# A nanobody against a Malassezia protein

The target was a Malassezia protein annotated as containing a ribosomal protein/NADH dehydrogenase domain, and the sequence used may be just one domain of it. The binding site spanned a helical face, the neighboring strands and their loops.

Target sequence: MSSVLSKAFPAVVKEIRLHLSPTGTGSAGARKFLETNYKTIKQNNPNLPFLVREAEKTPARLIMRMERGAERDVDINALEPRAIEKKIAELLK

Starting nanobody: QVQLQESGGGLVQAGGSLRLSCKASGISASHAARTWYRQAPGKERELVALIFPLGLTITVDSVKGRFTISRDNVQNTVYLEMNNLKPEDTAVYYCNAEDMYTGRQYWGQGTQVTVSS

Backbone model:
């Protein structure tokens, strides 16, 4: 199965922000997602800002900024890493 | 202006240890993810370990259990403690800082680590 992360994101994606808690249980999947995939994302997108914003009580959320400032976002709180990958694929459609 | 300076590289026997340091100036420790990369001759640069501003760390599988990233926010310095070194770890080690608010990246000049058998 081909992962959405195995290739560079489309050029229309200008920035990705990931909000999560460094300790909260609702961010455990997002932390694991980073641990598993951050290297690959940076290798395939070396100049794309992938901004990890940490706060103690924040629910996990992923935001994509597109061309002309448009943003798409998704709640990823309590999701497992594979489900987070699926949400990313859905945002890119 | 942002400056990153690596130190602590050198020649070490297999099984030995080294501690690399990367001192940063001109960037807030609370805003930057700090990353160690390495590049062996003839190979692409690869991520080794990183630490995010609130302390979340990532270490790649090939060095897990042997390398540990840590930091001192007062000195604005990150460290890579490398234990049980192997010849395969021979590379130039670079530190990187990426500002989590602007996305700007900054690089050090690199420090050579050579592990002899």
């Amino acid at each position: 199965m081909s992962s959405v992360l195995s290739k560079a994101f489309p050029a229309v994606v200008k920035e990705i922000r990931l909000h999560l808690s460094p300790t909260g249980t609702g961010s455990a999947g997002a932390r694991k997602f980073l641990e598993t995939n951050y290297k690959t994302i940076k290798q395939n997108n070396p100049n794309l800002p992938f901004l990890v914003r940490e706060a103690e009580k924040t629910p996990a959320r992923l935001i994509m900024r597109m061309e002309r400032g448009a943003e798409r976002d998704v709640d990823i709180n309590a999701l497992e890493p594979r489900a987070i990958e699926k949400k990313i694929a859905e945002l890119l459609k | 202006q942002v400056q990153l300076q690596e130190s602590g590289g050198g020649l070490v026997q297999a099984g030995g240890s080294l501690r690399l340091s990367c001192k940063a100036s001109g960037i807030s420790a609370s805003h930057a993810a700090r990353t160690w990369y390495r590049q062996a001759p003839g190979k692409e640069r690869e991520l080794v370990a990183l630490i995010f501003p609130l302390g979340l760390t990532i270490t790649v599988d090939s060095v897990k259990g042997r390398f540990t990233i840590s930091r001192d926010n007062v000195q604005n310095t990150v460290y890579l403690e490398m234990n049980n070194l192997k010849p395969e770890d021979t590379a130039v080690y670079y530190c990187n800082a990426e500002d989590m608010y602007t996305g700007r990246q900054y690089w050090g000049q690199g420090t050579q680590v050579t592990v002899s058998s």

Both chains are numbered sequentially, without an antibody numbering scheme. Every structure and outcome here was computed, and nothing was measured.

At the start, the nanobody's CDR2 lay over target Arg31, Leu34, Glu35 and Tyr38 and reached Glu54. CDR3 met target Leu51 to Arg53, and salt bridges joined the binder to target Glu35, Lys39 and Lys42. Each variant was built on the best design so far, the reference, and compared with it.

## The helical face around target Tyr38

I58Y/G103Y ranked far lower than the starting design. In CDR2, Ile58 had rested against target Leu34, Glu35 and Tyr38, while Gly103 in CDR3 skimmed target Pro49 and Leu51. The variant could not be placed reliably, so crowding by either tyrosine is only a guess.

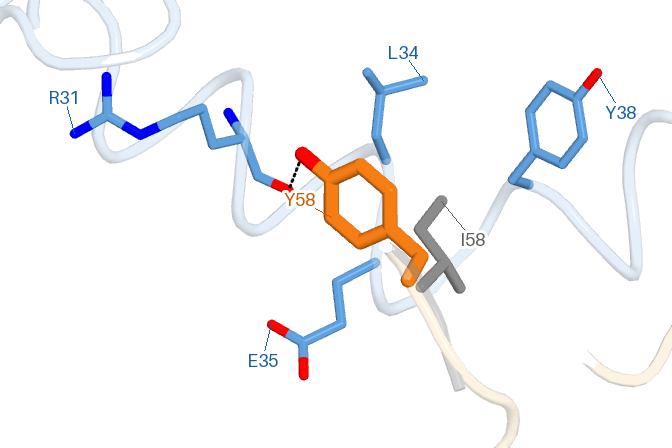
I58Y near target Leu34, Glu35 and Tyr38, with the old side chain gray, the new one orange and target residues blue. These views use one predicted model apiece and draw its polar contacts as dashes; the text goes by what most predictions agree on, which may be fewer bonds.

L56M, in CDR2, was predicted to bind better and became the reference. Leucine had leaned on target Arg31, whereas methionine only grazed Arg31 and Leu34. Framework Val60 gained contact with target Lys39, but the local contacts hardly explain the improvement.

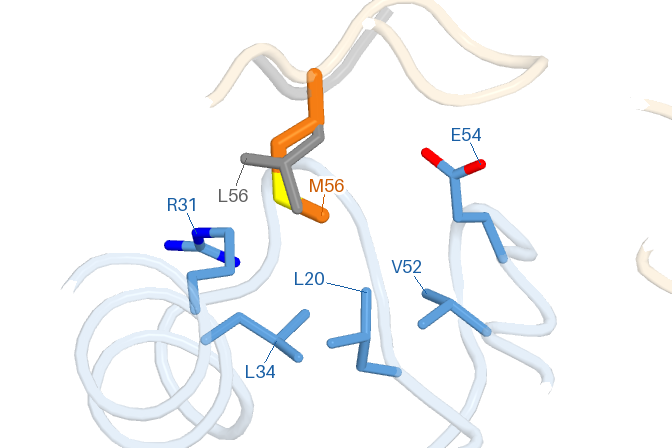
L56M near target Leu20, Arg31 and Leu34.

The calculation disfavored L50M/D99V. Position 50 in CDR2 still met target Tyr38, and position 99 in CDR3 still brushed target Leu51. The cost may have lain elsewhere: binder Leu47 left target Lys39, and binder Gln105 lost its hydrogen bond to the target's Pro46 backbone.

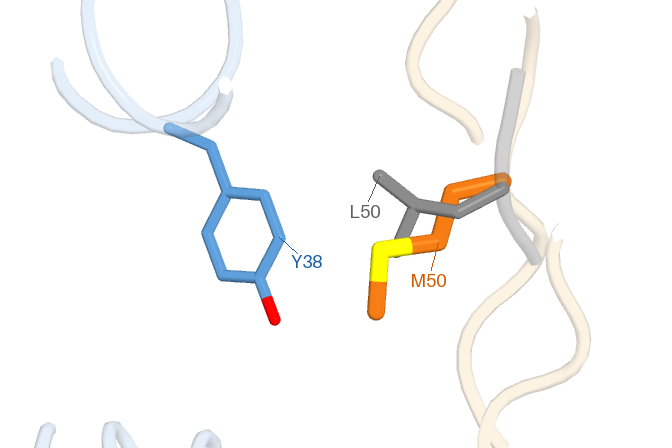
L50M beside target Tyr38.

L50Y/I58L was predicted to bind much worse. Binder Tyr50 added a hydrogen bond to the target's Leu34 backbone, but Leu58 kept only Glu35, giving up Tyr38. Perhaps the larger ring and reshaped aliphatic chain fitted the helix poorly.

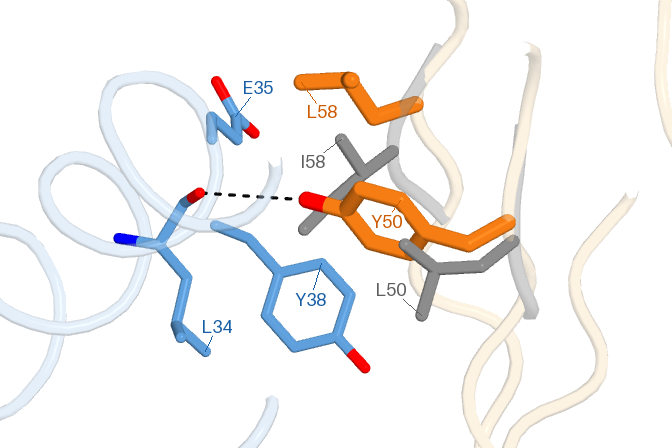
I58L and L50Y with target Leu34, Glu35 and Tyr38.

I58W/D99I also ranked far lower. The tryptophan covered target Glu35 and Tyr38 and extended to Lys39, while binder Ile99 stayed at the fringe of target Leu51. Binder Gln105 again lost its hydrogen bond. Broader contact had not ensured a better design.

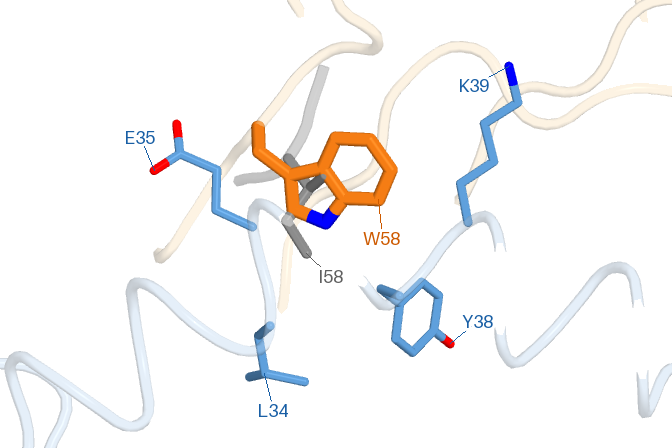
I58W near target Glu35, Tyr38 and Lys39.

## The strand from target Leu51 to Glu54

F52W/M100L was predicted to strengthen binding, and both changes were kept. In CDR2, the larger Trp52 ring retained target Tyr38 and Val52 and reached Glu54. Binder Gly55 gained a backbone hydrogen bond to Glu54, and Met56 settled against target Leu20 and Pro22.

In CDR3, Leu100 kept the backbone bond to target Arg53 but gave up methionine's packing with Leu51 and Val52. Binder Tyr101 lost its backbone bond to Arg53, and Leu47 and Val60 left target Lys39. A better-seated CDR2 plausibly outweighed these losses, though neither change was tested alone.

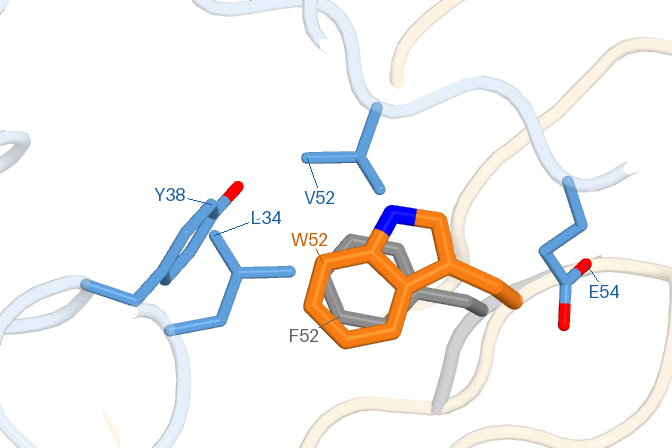
F52W with target Tyr38, Val52 and Glu54.

By the model, G55D/L100F was much less likely to bind. Aspartate lost Gly55's backbone bond to target Glu54 and brought a negative charge near that acid. Binder Phe100 kept the backbone bond to target Arg53, but Tyr101 no longer lay against it.

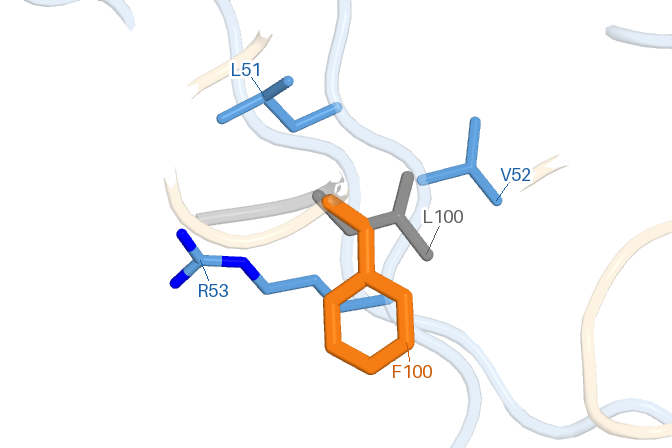
L100F beside target Leu51, Val52 and Arg53.

M56N was strongly disfavored by the calculation, with no dependable bound structure. Methionine had by then been touching target Leu20, Pro22, Arg31 and Glu54. A short, polar amide probably could not replace its long, flexible, nonpolar chain.

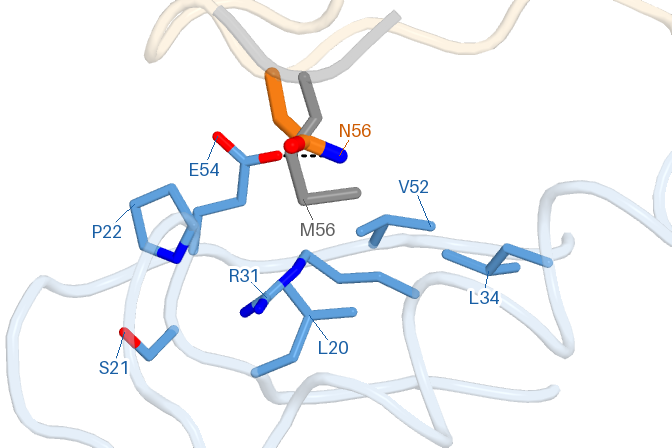
M56N near target Leu20, Pro22, Arg31 and Glu54.

W52F/L100Q ranked far lower. Binder Gln100 added a hydrogen bond to the target's Val52 backbone, and Gln105 recovered its bond to Pro46. But phenylalanine fell short of target Glu54, and the contacts gained earlier by binder Gly55 and Met56 vanished, suggesting that tryptophan had supported the loop.

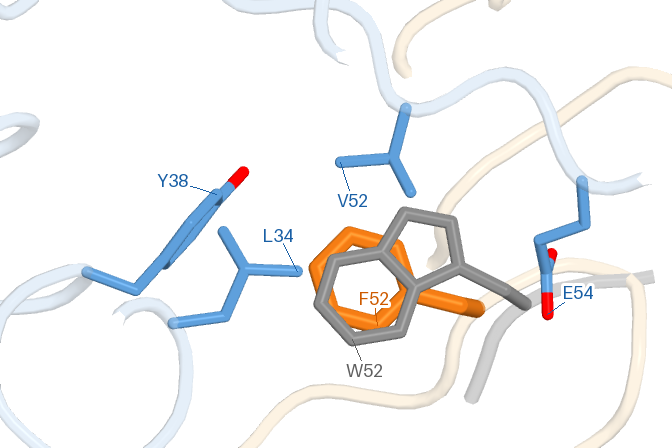
W52F with target Tyr38, Val52 and Glu54.

G55R/L100W was predicted to weaken binding greatly. Binder Trp100 lay against target Arg53, where Tyr101 traded packing for a backbone bond. Despite its complementary charge, binder Arg55 only grazed target Glu54 and lost the backbone bond. Since both charges had lost that bond, glycine's backbone freedom may have mattered more than charge.

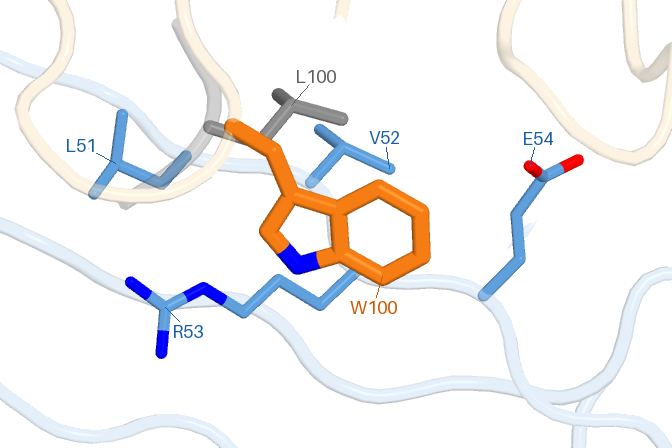
L100W beside target Leu51, Arg53 and Glu54.

L50V/Y101D ranked higher and became the reference. The smaller Val50 still met target Tyr38, while Asp101 in CDR3 made only glancing contact with target Leu51 and Arg53. Binder Leu47, Val60 and Leu100 gained packing with target Lys42, Lys39 and Leu51, respectively. Smaller side chains may have allowed a closer fit, and an acid could suit nearby Arg53, although no salt bridge appeared.

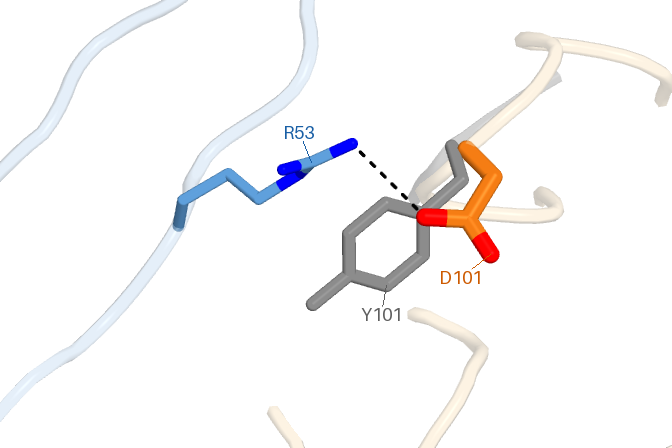
Y101D beside target Arg53.

## The patches around target Arg31 and Pro49

M56Y/E98D was predicted to bind worse. Tyrosine hydrogen-bonded to the target's Arg31 backbone but abandoned Leu20 and Pro22. In CDR3, the shorter Asp98 preserved the salt bridge to target Lys42 yet lost Leu51. Both changes sacrificed nonpolar contact.

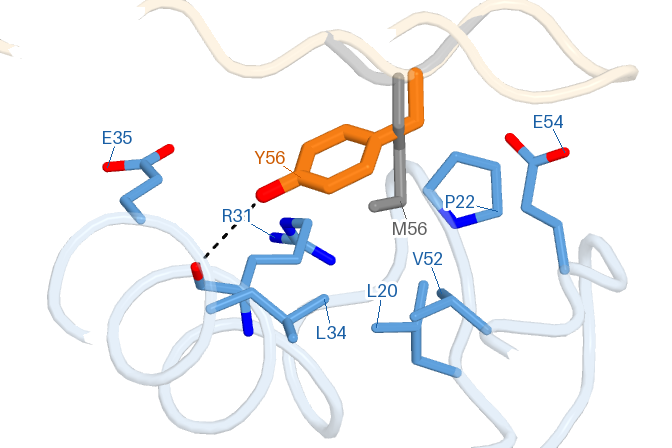
M56Y near target Leu20, Pro22 and Arg31.

The calculation also disfavored M56R/G103V. Arginine formed a salt bridge with target Glu54, but sat near the like-charged Arg31 and left Leu20 and Pro22. Binder Val103 pressed against target Pro49 and Leu51. Elsewhere, binder Trp52 exchanged target Glu54 for Leu34, Leu54 lost its backbone bond, and framework Glu46 lost its salt bridge to target Lys39.

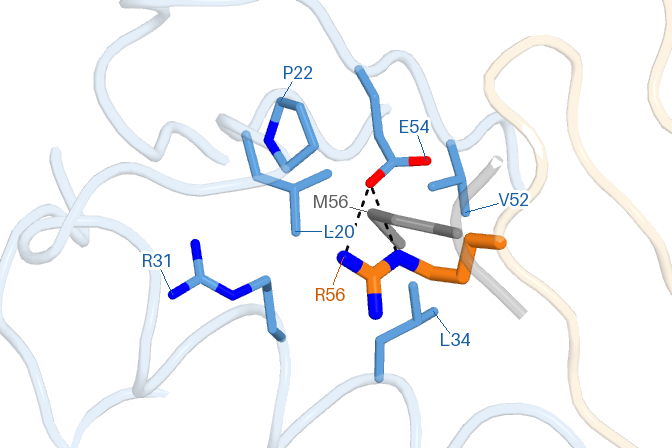
M56R near target Leu20, Arg31 and Glu54.

G103V alone ranked lower too, so arginine need not have caused the previous decline. Valine again filled space beside target Pro49 and Leu51, but binder Leu47, Glu98 and Gln105 lost contacts with target Lys42, Leu51 and Pro46, respectively. The added bulk probably displaced its neighbors.

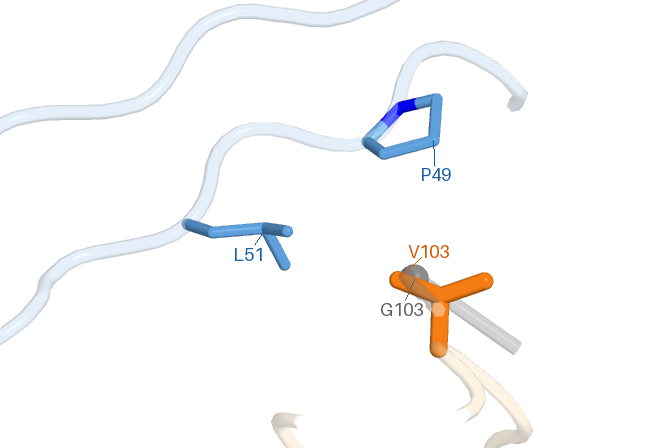
G103V beside target Pro49 and Leu51.

## Around target Glu54 and Lys42

L54I, in CDR2, was predicted to weaken binding. Isoleucine still touched target Pro22 and Glu54, but the backbone bonds from binder positions 54, 55 and 56 to Glu54 disappeared, as did Met56's contact with Pro22. Branching near the backbone may have reshaped the turn without offering a replacement bond.

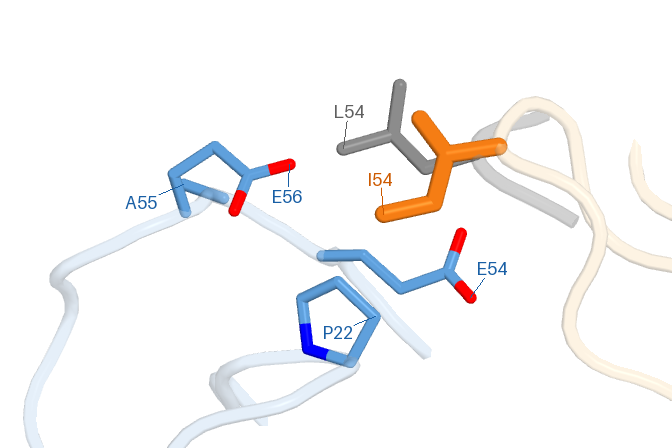
L54I near target Pro22 and Glu54.

W52F/E98R was far less likely to bind, by the model. Binder Arg98 kept target Leu51 but replaced the salt bridge to Lys42 with a like-charge pairing. Phenylalanine again missed target Glu54, while binder Gly55 lost its bond and Met56 left target Pro22. Either change could have been costly.

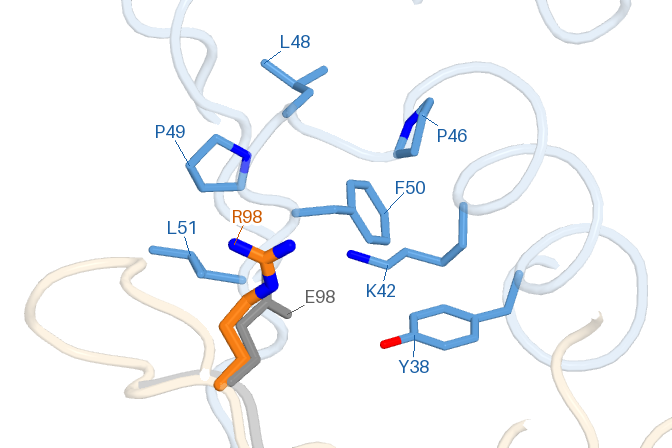
E98R near target Lys42 and Leu51.

P53A/G103P ranked far lower. In CDR2, Pro53 had only skimmed target Glu54; alanine formed a backbone bond to it, but binder Trp52 and Gly55 lost their hold there. Binder Pro103 leaned on target Pro49 and Leu51, as valine had. Moving proline's rigidity between loops may have disturbed either one.

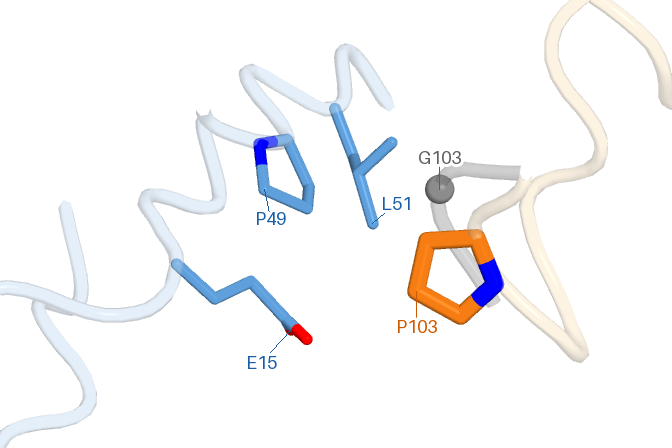
G103P beside target Pro49 and Leu51.

P53N ranked about level with the reference, which was retained. Asparagine touched target Glu54 and hydrogen-bonded through both backbone and side chain. Losses between binder Met56, Ile58 and Leu100 and target Pro22, Tyr38 and Leu51, respectively, may have offset this gain.

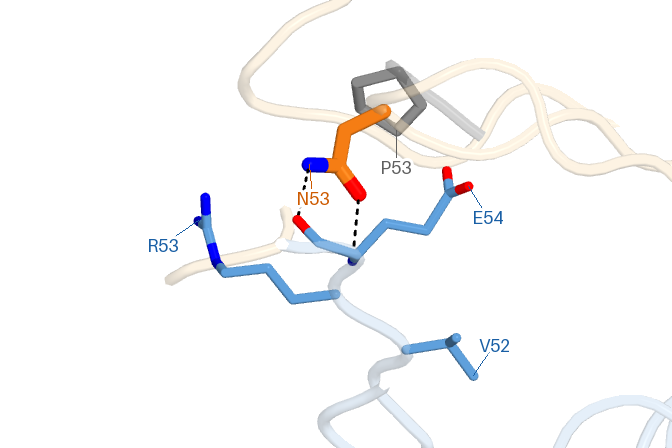
P53N beside target Val52, Arg53 and Glu54.

L54T left predicted binding essentially unchanged and was not kept. Threonine still touched target Pro22 and Glu54, replacing leucine's backbone bond with a side-chain bond. Binder Trp52 and Gly55 lost Glu54, and Met56 left target Leu20. Threonine branches like isoleucine, but its hydroxyl may have compensated.

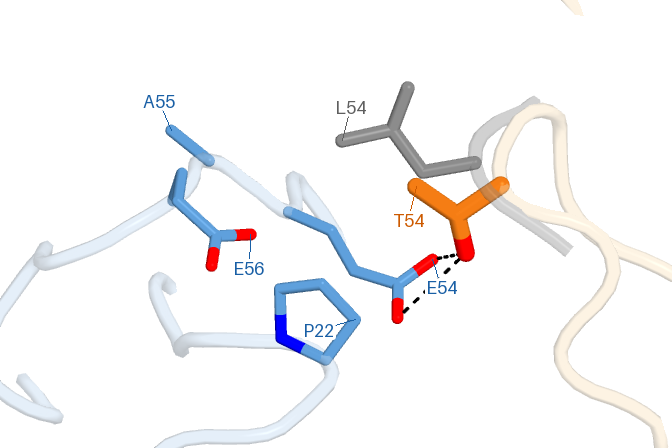
L54T near target Pro22 and Glu54.

## What this target wants

The best design carried L50V/F52W/L56M/M100L/Y101D. It ranked far higher than the start, with a confidently predicted interface.

Final sequence: QVQLQESGGGLVQAGGSLRLSCKASGISASHAARTWYRQAPGKERELVAVIWPLGMTITVDSVKGRFTISRDNVQNTVYLEMNNLKPEDTAVYYCNAEDLDTGRQYWGQGTQVTVSS

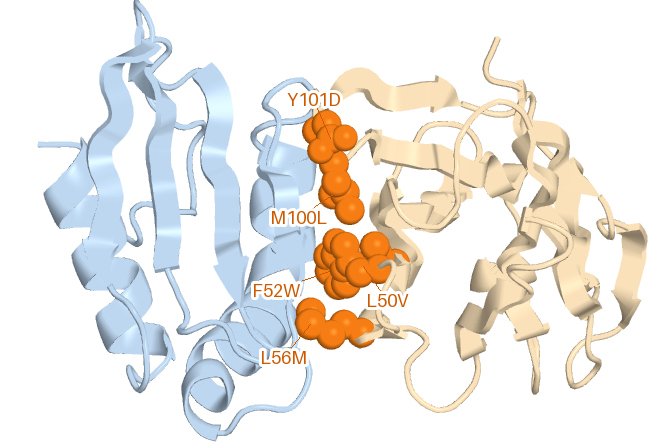
The whole final complex, with the target pale blue, the binder pale orange and side chains that differ from the start as orange spheres.

The predictions favored a CDR2 that covered the helix while hydrogen-bonding through its backbone to target Glu54. That meant binder Trp52 spanning target Tyr38, Val52 and Glu54, glycine at 55, and flexible, nonpolar Met56 reaching target Leu20 and Pro22. Compact aliphatic side chains, binder Val50 and Ile58, met target Tyr38. Binder positions 53 and 54 tolerated asparagine and threonine, respectively, without improving.

In CDR3, the favored design had Glu98 paired with target Lys42, Leu100 against target Leu51 and backbone-bonded to Arg53, a small acid at 101, and glycine at 103. Framework Glu46 and Lys64 supplied salt bridges to target Lys39 and Glu35, but were never varied.

The predictions argued against asparagine at binder position 56, isoleucine at 54 and valine at 103. With less certainty, because the changes came in pairs, they disfavored aromatics at 50, 58 and 100, charges at 55, and a positive charge facing target Lys42. A new contact was seldom favored when it came at the cost of those around it.